Biochemist: The target is an ArsR family transcriptional regulator, and the binder is a 117-residue nanobody.

Target sequence: MTLQVKNNSTANKFKVLNKYFRNKNKILVFIGNRCQNGYSSTVNDIVDEFKIVIRYAYRLLEELEFEGSIIKGTKMIKNEVYYTNYIITESAISELKEISRLINEIL

Starting nanobody: EVQLVESGGGLVQPGRSLTLSCAASGFTVSSYNMGWYRQAPGKQRELVAAIVGSKLQYADSVKGRFTISRDNAKNSIYLQMNSLRPEDTALYYCAAKEPDTPSDFYWGQGTQVTVSS

A model of the two together, with the target as the first chain:
Amino acid sequence: MTLQVKNNSTANKFKVLNKYFRNKNKILVFIGNRCQNGYSSTVNDIVDEFKIVIRYAYRLLEELEFEGSIIKGTKMIKNEVYYTNYIITESAISELKEISRLINEIL
Amino acid sequence: EVQLVESGGGLVQPGRSLTLSCAASGFTVSSYNMGWYRQAPGKQRELVAAIVGSKLQYADSVKGRFTISRDNAKNSIYLQMNSLRPEDTALYYCAAKEPDTPSDFYWGQGTQVTVSS
Repeated sequence: MTLQVKNNSTANKFKVLNKYFRNKNKILVFIGNRCQNGYSSTVNDIVDEFKIVIRYAYRLLEELEFEGSIIKGTKMIKNEVYYTNYIITESAISELKEISRLINEIL
Repeated sequence: EVQLVESGGGLVQPGRSLTLSCAASGFTVSSYNMGWYRQAPGKQRELVAAIVGSKLQYADSVKGRFTISRDNAKNSIYLQMNSLRPEDTALYYCAAKEPDTPSDFYWGQGTQVTVSS
């Protein structure tokens, strides 16, 4: 099964982050990974992956937007309802690359 | 008690300028993520500008026209709005978030900006 076809909540590949990352930052990495693989990221995708209540997911998304880590993209339609697609910013990608570099220095 | 009090809204012609002010009490503005949101009738509230640590964020629609600033001595933030357009018409809210805590956002009551001929 490829990343494009599966319901990512069954794989829960982001569990490795639980020890080191708070939910806000795990959501940022999730959105970045989906963007890189050509998937959209709606609040429902986040709720499905992290098993959190939707109000809490919206607050974390608002925090990430406030910090400049994500933006709202083109809305998506599902069952005649429009949903925001969240997109990782270039500045957040740059920060995550620096974190990766720092981690690799100790590996 | 956290309070945010906005001021400086009004009715202006297109192309003119306004400065919004937000006076904060109950916390130090330098310790919180601070910003401005706006909500037009029938629309969702949208981020306009924010100060996060030393970083400034702007919505694409206002870049180059609006400037957010902070005055720590007055415990206040400001929004300088230049080259105003009718689509900037909205209720403008000051927002504060204590970073990396479970607490929710704090909101002011808003100040109306109306841009029309």

Where is the site?

Structural biologist: It is a mostly helical surface, where the target's F66 lies among the acidic E62, E63, E65 and E67, with R59 nearby. All the structures and binding effects we discuss are computed, not measured. Numbering runs sequentially along each chain and follows no antibody scheme.

Biochemist: Each variant is made from the best design so far and compared with it. What do the nanobody substitutions N33R and S103E do?

Structural biologist: Together they are expected to hurt badly. N33 in CDR1 rests against the target's F66, while S103 in CDR3 grazes its R59. The variant has no reliable pose. Arginine may crowd the aromatic ring, but the two effects cannot be separated.

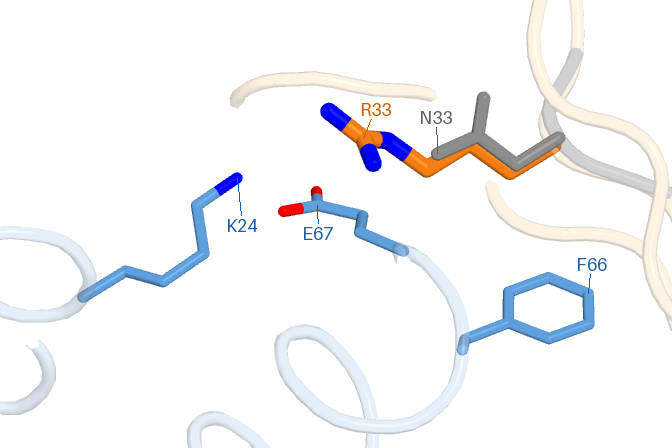
N33R is overlaid on the earlier pose near target K24, F66 and E67, with the old side chain gray, the new one orange and target residues blue. Dashes in these pictures mark polar contacts in a single prediction; some don't hold up in repeat predictions, and the text doesn't count them.

Biochemist: What about K55G?

Structural biologist: That is also expected to hurt greatly. K55 in CDR2 forms a salt bridge with the target's E95, and with glycine no dependable placement emerges. Losing the charge pair, or loosening the loop, could explain it.

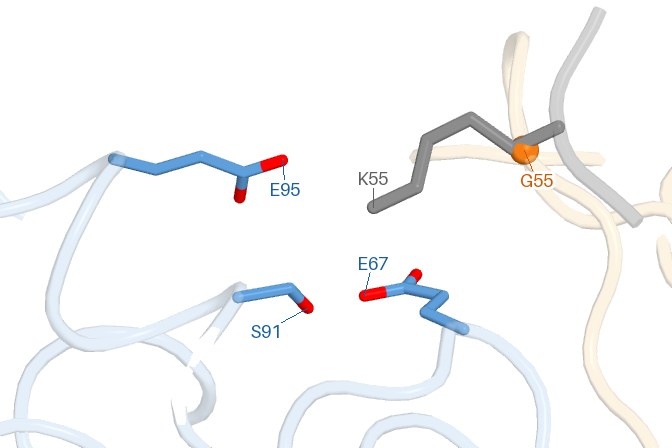
K55G is overlaid on the earlier pose near target E67, S91 and E95.

Biochemist: And M34V with S103Y?

Structural biologist: The pair is expected to hurt. M34 in CDR1 only brushes the target's F66, as S103 does its R59. The variant's pose is uncertain, and such light contacts do not explain the loss.

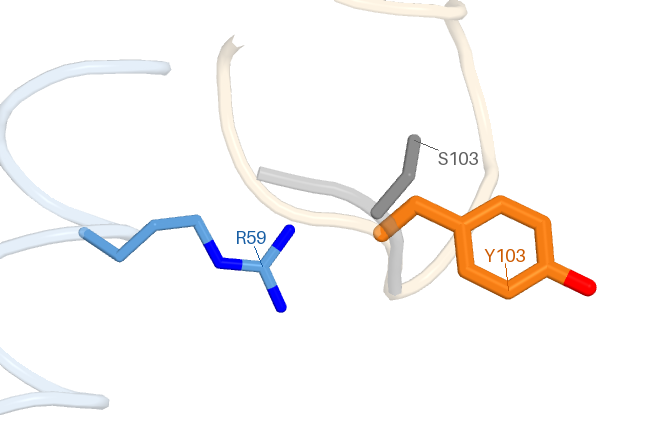
S103Y is shown beside target R59.

Biochemist: How does P102Q fare?

Structural biologist: It is expected to make little difference, so the starting design stays. The backbone of P102 in CDR3 hydrogen-bonds to the target's R59, and glutamine also bonds to that arginine. Nanobody D100 loses both a salt bridge with target K24 and an unfavorable approach to target E67, changes that may cancel.

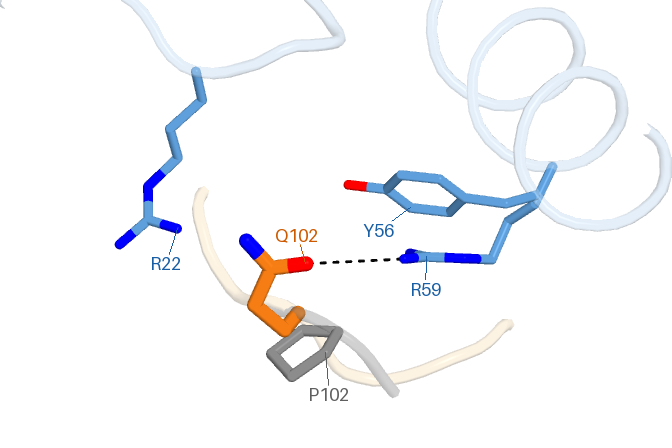
P102Q is shown with target R22, Y56 and R59.

Biochemist: What about Q57N?

Structural biologist: It is expected to help, and this variant becomes the best design so far. Q57 in CDR2 only skims the target's F66, E67 and G68, whereas asparagine hydrogen-bonds to the backbone of target E65 and F66. The shorter side chain probably positions its amide better. Nanobody K55 also gains a hydrogen bond to the backbone of target E67, and nanobody D100 no longer sits close to that glutamate's charge.

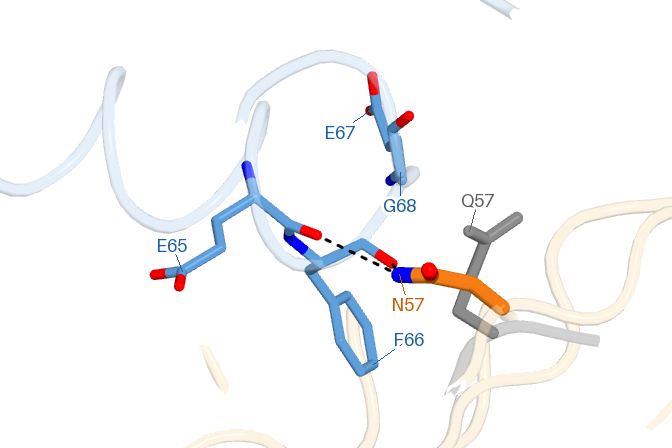
Q57N is shown with target E65, F66, E67 and G68.

Biochemist: With N57 carried forward, what does S103T do?

Structural biologist: No real change is expected, and it is not kept. In this design the S103 backbone hydrogen-bonds to the target's R59, while threonine makes only glancing contact. That bond therefore seems dispensable.

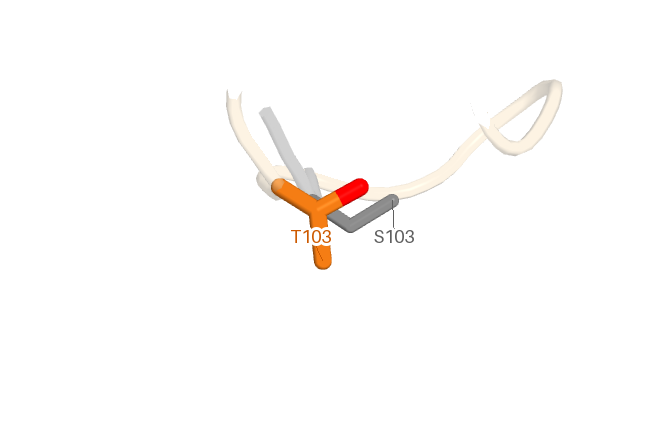
S103T is shown with no target residue close enough to draw.

Biochemist: And N33P with F105R?

Structural biologist: They are expected to hurt severely. N33 touches the target's F66, and F105 in CDR3 lies against its E62, E63 and F66. No convincing pose remains. Arginine might seem suited to those glutamates, but it gives up ring-to-ring packing, and proline may distort CDR1. Either could be responsible.

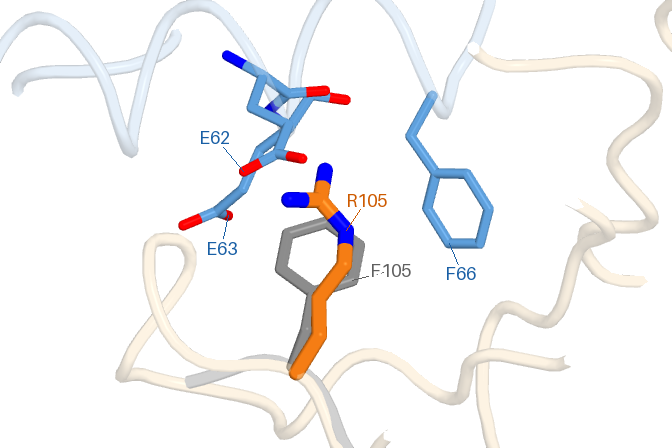
F105R is overlaid on the earlier pose near target E62, E63 and F66.

Biochemist: What happens with K55H and F105M?

Structural biologist: This combination is expected to hurt a great deal. Here K55 hydrogen-bonds to the target's S91 and E67 backbone, and F105 covers the same patch as before. The variant cannot be placed reliably. Histidine lacks lysine's reach and methionine lacks a flat ring, so both may contribute.

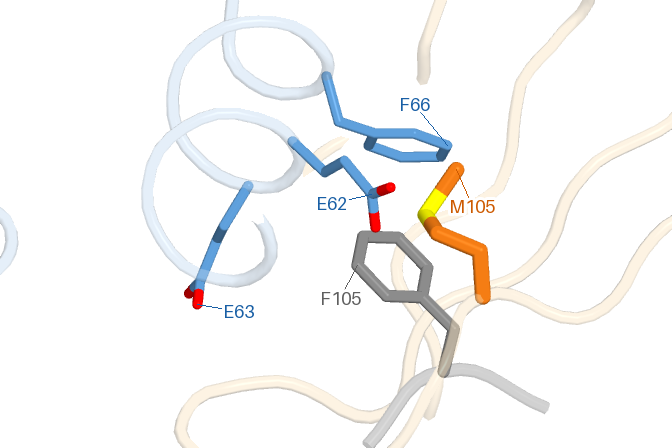
F105M is shown with target E62, E63 and F66.

Biochemist: And F105L alone?

Structural biologist: Leucine is expected to hurt. It still meets the target's E62 and F66 but loses E63. Nanobody N57 and S103 also lose their hydrogen bonds to target E65 and R59, respectively. New framework contacts, from Q44 to target K72 and K75 and from R45 to K72, apparently do not compensate. Being hydrophobic seems insufficient here without the ring's breadth.

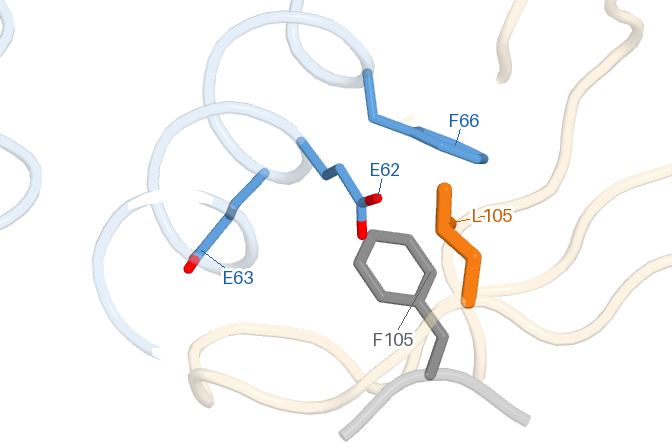
F105L is shown with target E62, E63 and F66.

Biochemist: What does P102Q do now that N57 is present?

Structural biologist: It is again expected to be neutral, so proline stays. The backbone hydrogen bond to the target's R59 disappears, and glutamine merely brushes its R22 and Y56. The contacts do not show why that loss is tolerated.

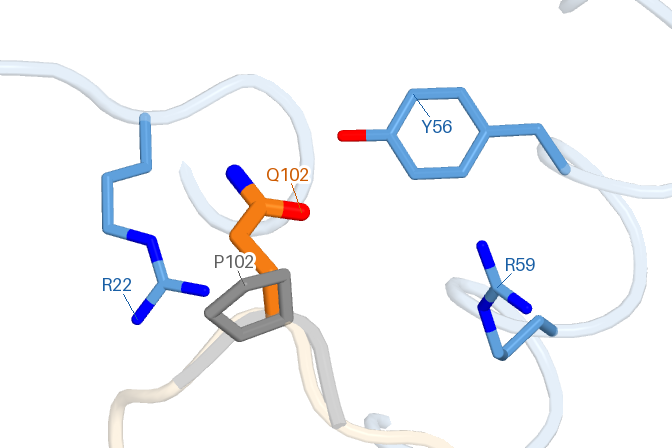
P102Q is shown beside target R22, Y56 and R59.

Biochemist: How about M34G with G35Y?

Structural biologist: These are expected to hurt badly. Both CDR1 residues lightly touch the target's F66 beforehand, and the variant has no trustworthy pose. Removing methionine could weaken the nanobody's core, while tyrosine might not fit in glycine's space.

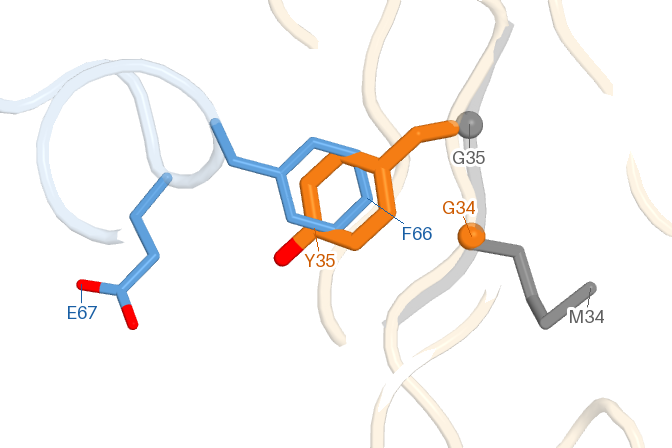
G35Y and M34G are overlaid on the earlier pose near target F66 and E67.

Biochemist: And V52I with P102E?

Structural biologist: They are expected to help greatly, and both join N57 in the best design so far. In CDR2, V52 touches the target's E67, and the larger isoleucine reaches its F66 too. E102 retains proline's backbone hydrogen bond to target R59, adds salt bridges with target R22 and R59, and both hydrogen-bonds to and leans on target Y56. Elsewhere, nanobody D104 settles against R59, though nanobody K97 comes near the like-charged R22. Glutamate looks well matched to this basic patch, but neither substitution can take the credit alone.

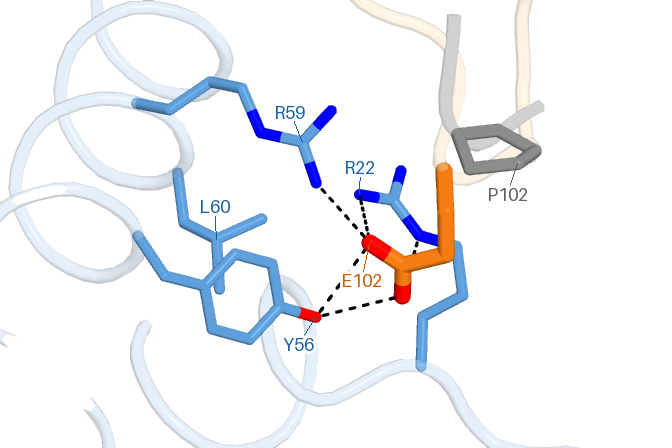
P102E is shown with target R22, Y56, R59 and L60.

Biochemist: From that design, what do E102D and F105R do?

Structural biologist: The pair is expected to hurt severely, leaving no reliable pose. Aspartate keeps the charge but may not span the target's R22, Y56 and R59, while arginine removes the ring beside target F66. Both variants containing F105R fare very poorly, which casts suspicion on it without isolating it.

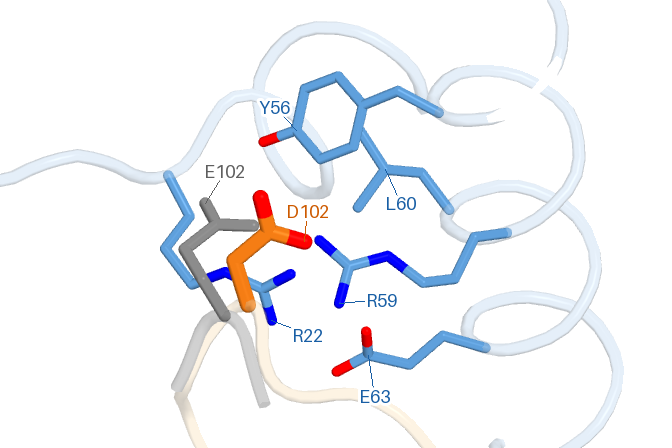
E102D is overlaid on the earlier pose near target R22, Y56, R59, L60 and E63.

Biochemist: What about N57W with T101W?

Structural biologist: Together they are expected to hurt greatly. N57 bonds to the target backbone at E65 and F66, and the backbone of T101 in CDR3 bonds to target R22. The new arrangement is uncertain. Losing the asparagine amide could matter, as could the bulk of either tryptophan.

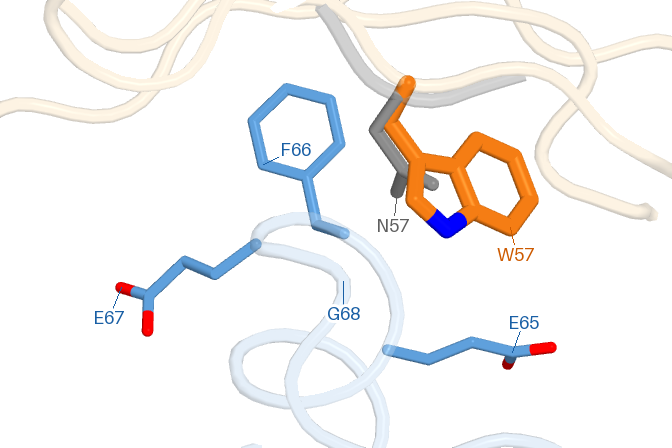
N57W is overlaid on the earlier pose near target E65, F66, E67 and G68.

Biochemist: How do E102Y and S103R fare?

Structural biologist: They are expected to hurt. Tyrosine preserves the packing on target Y56 and the backbone bond to target R59, but loses both salt bridges and the hydrogen bond to Y56. S103 has no steady contact here, and arginine only grazes R59. Nanobody T101 and D104 lose their contacts too. Removing an acid and adding a base probably suits this positive patch poorly.

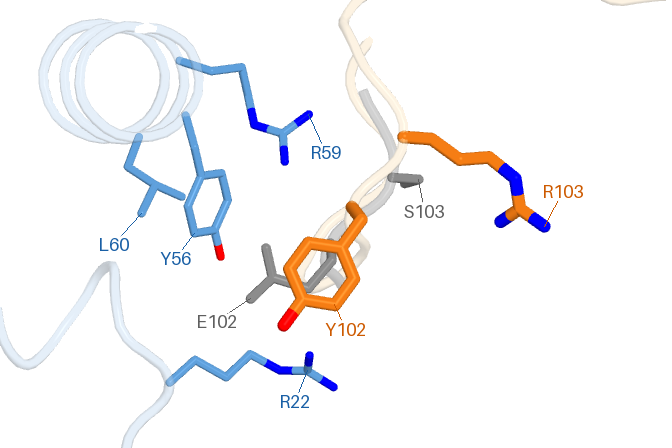
E102Y and S103R are shown with target R22, Y56, R59 and L60.

Biochemist: And A50M?

Structural biologist: Methionine is expected to hurt badly. A50 in CDR2 sits against the target's F66, and the variant has no dependable placement. The likely reason is that a longer side chain takes up space the ring needs.

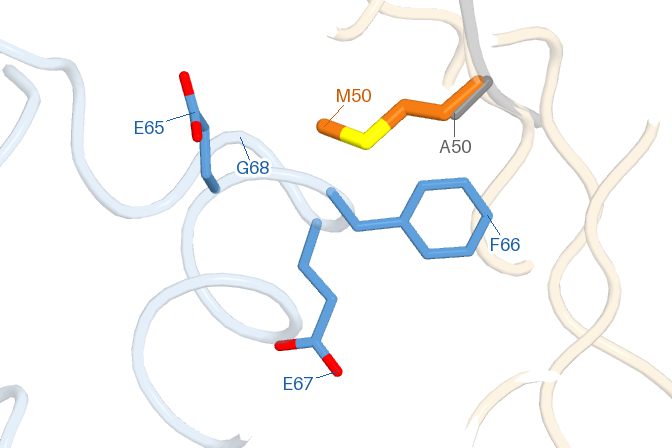
A50M is overlaid on the earlier pose near target E65, F66, E67 and G68.

Biochemist: What does I52W do?

Structural biologist: It is expected to hurt a great deal, although tryptophan still contacts the target's F66 and E67. Nanobody K55 loses its salt bridge with target E95. Nanobody K97 leaves F66 and trades a nearby positive charge, target R22, for another, R59. Nanobody D100 gains a salt bridge with R22, apparently too little to compensate. The bulky ring seems to disturb neighboring contacts.

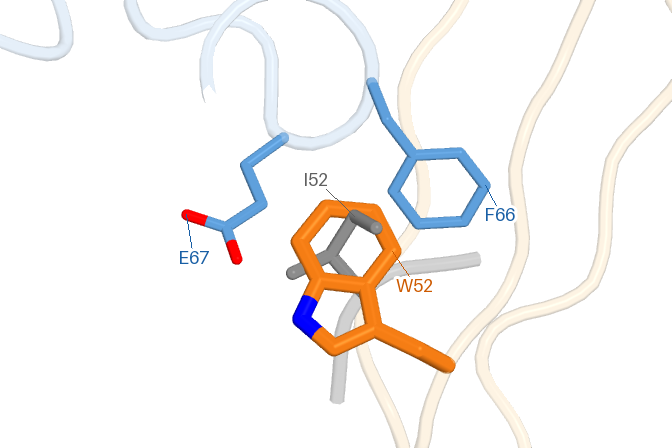
I52W is shown with target F66 and E67.

Biochemist: Which design is best overall?

Structural biologist: The one carrying V52I, Q57N and P102E. It is predicted to be far better than the start, with moderate confidence in its modelled interface.

Its sequence: EVQLVESGGGLVQPGRSLTLSCAASGFTVSSYNMGWYRQAPGKQRELVAAIIGSKLNYADSVKGRFTISRDNAKNSIYLQMNSLRPEDTALYYCAAKEPDTESDFYWGQGTQVTVSS

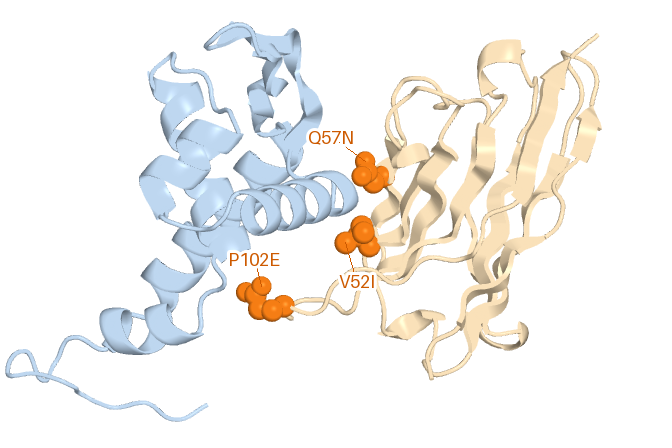
The whole final complex is shown with the target pale blue, the nanobody pale orange and the side chains that differ from the start as orange spheres.

Biochemist: So what does this target want from a binder?

Structural biologist: The predictions favor a close fit around the target's F66, supplied by nanobody N33, Y37, L47, A50, I52, K97 and F105. On the nanobody, they prefer a small residue at 50, a medium branched one at 52 and phenylalanine at 105.

Around that core, they favor a short amide at 57 for the target's backbone, lysine at 55 for its E95, and glutamate at 102 for its R22, Y56 and R59, although that glutamate's gain appears only alongside I52. Nanobody R45 and K97 pair with target E62 and E63, but no variant probes them.

The predictions disfavor bulk at nanobody positions 50 and 52, glycine at 55 and loss of the ring at 105. Less certainly, because the substitutions come in pairs, they also argue against reshaping positions 33 to 35 or bringing positive charge toward the target's arginines.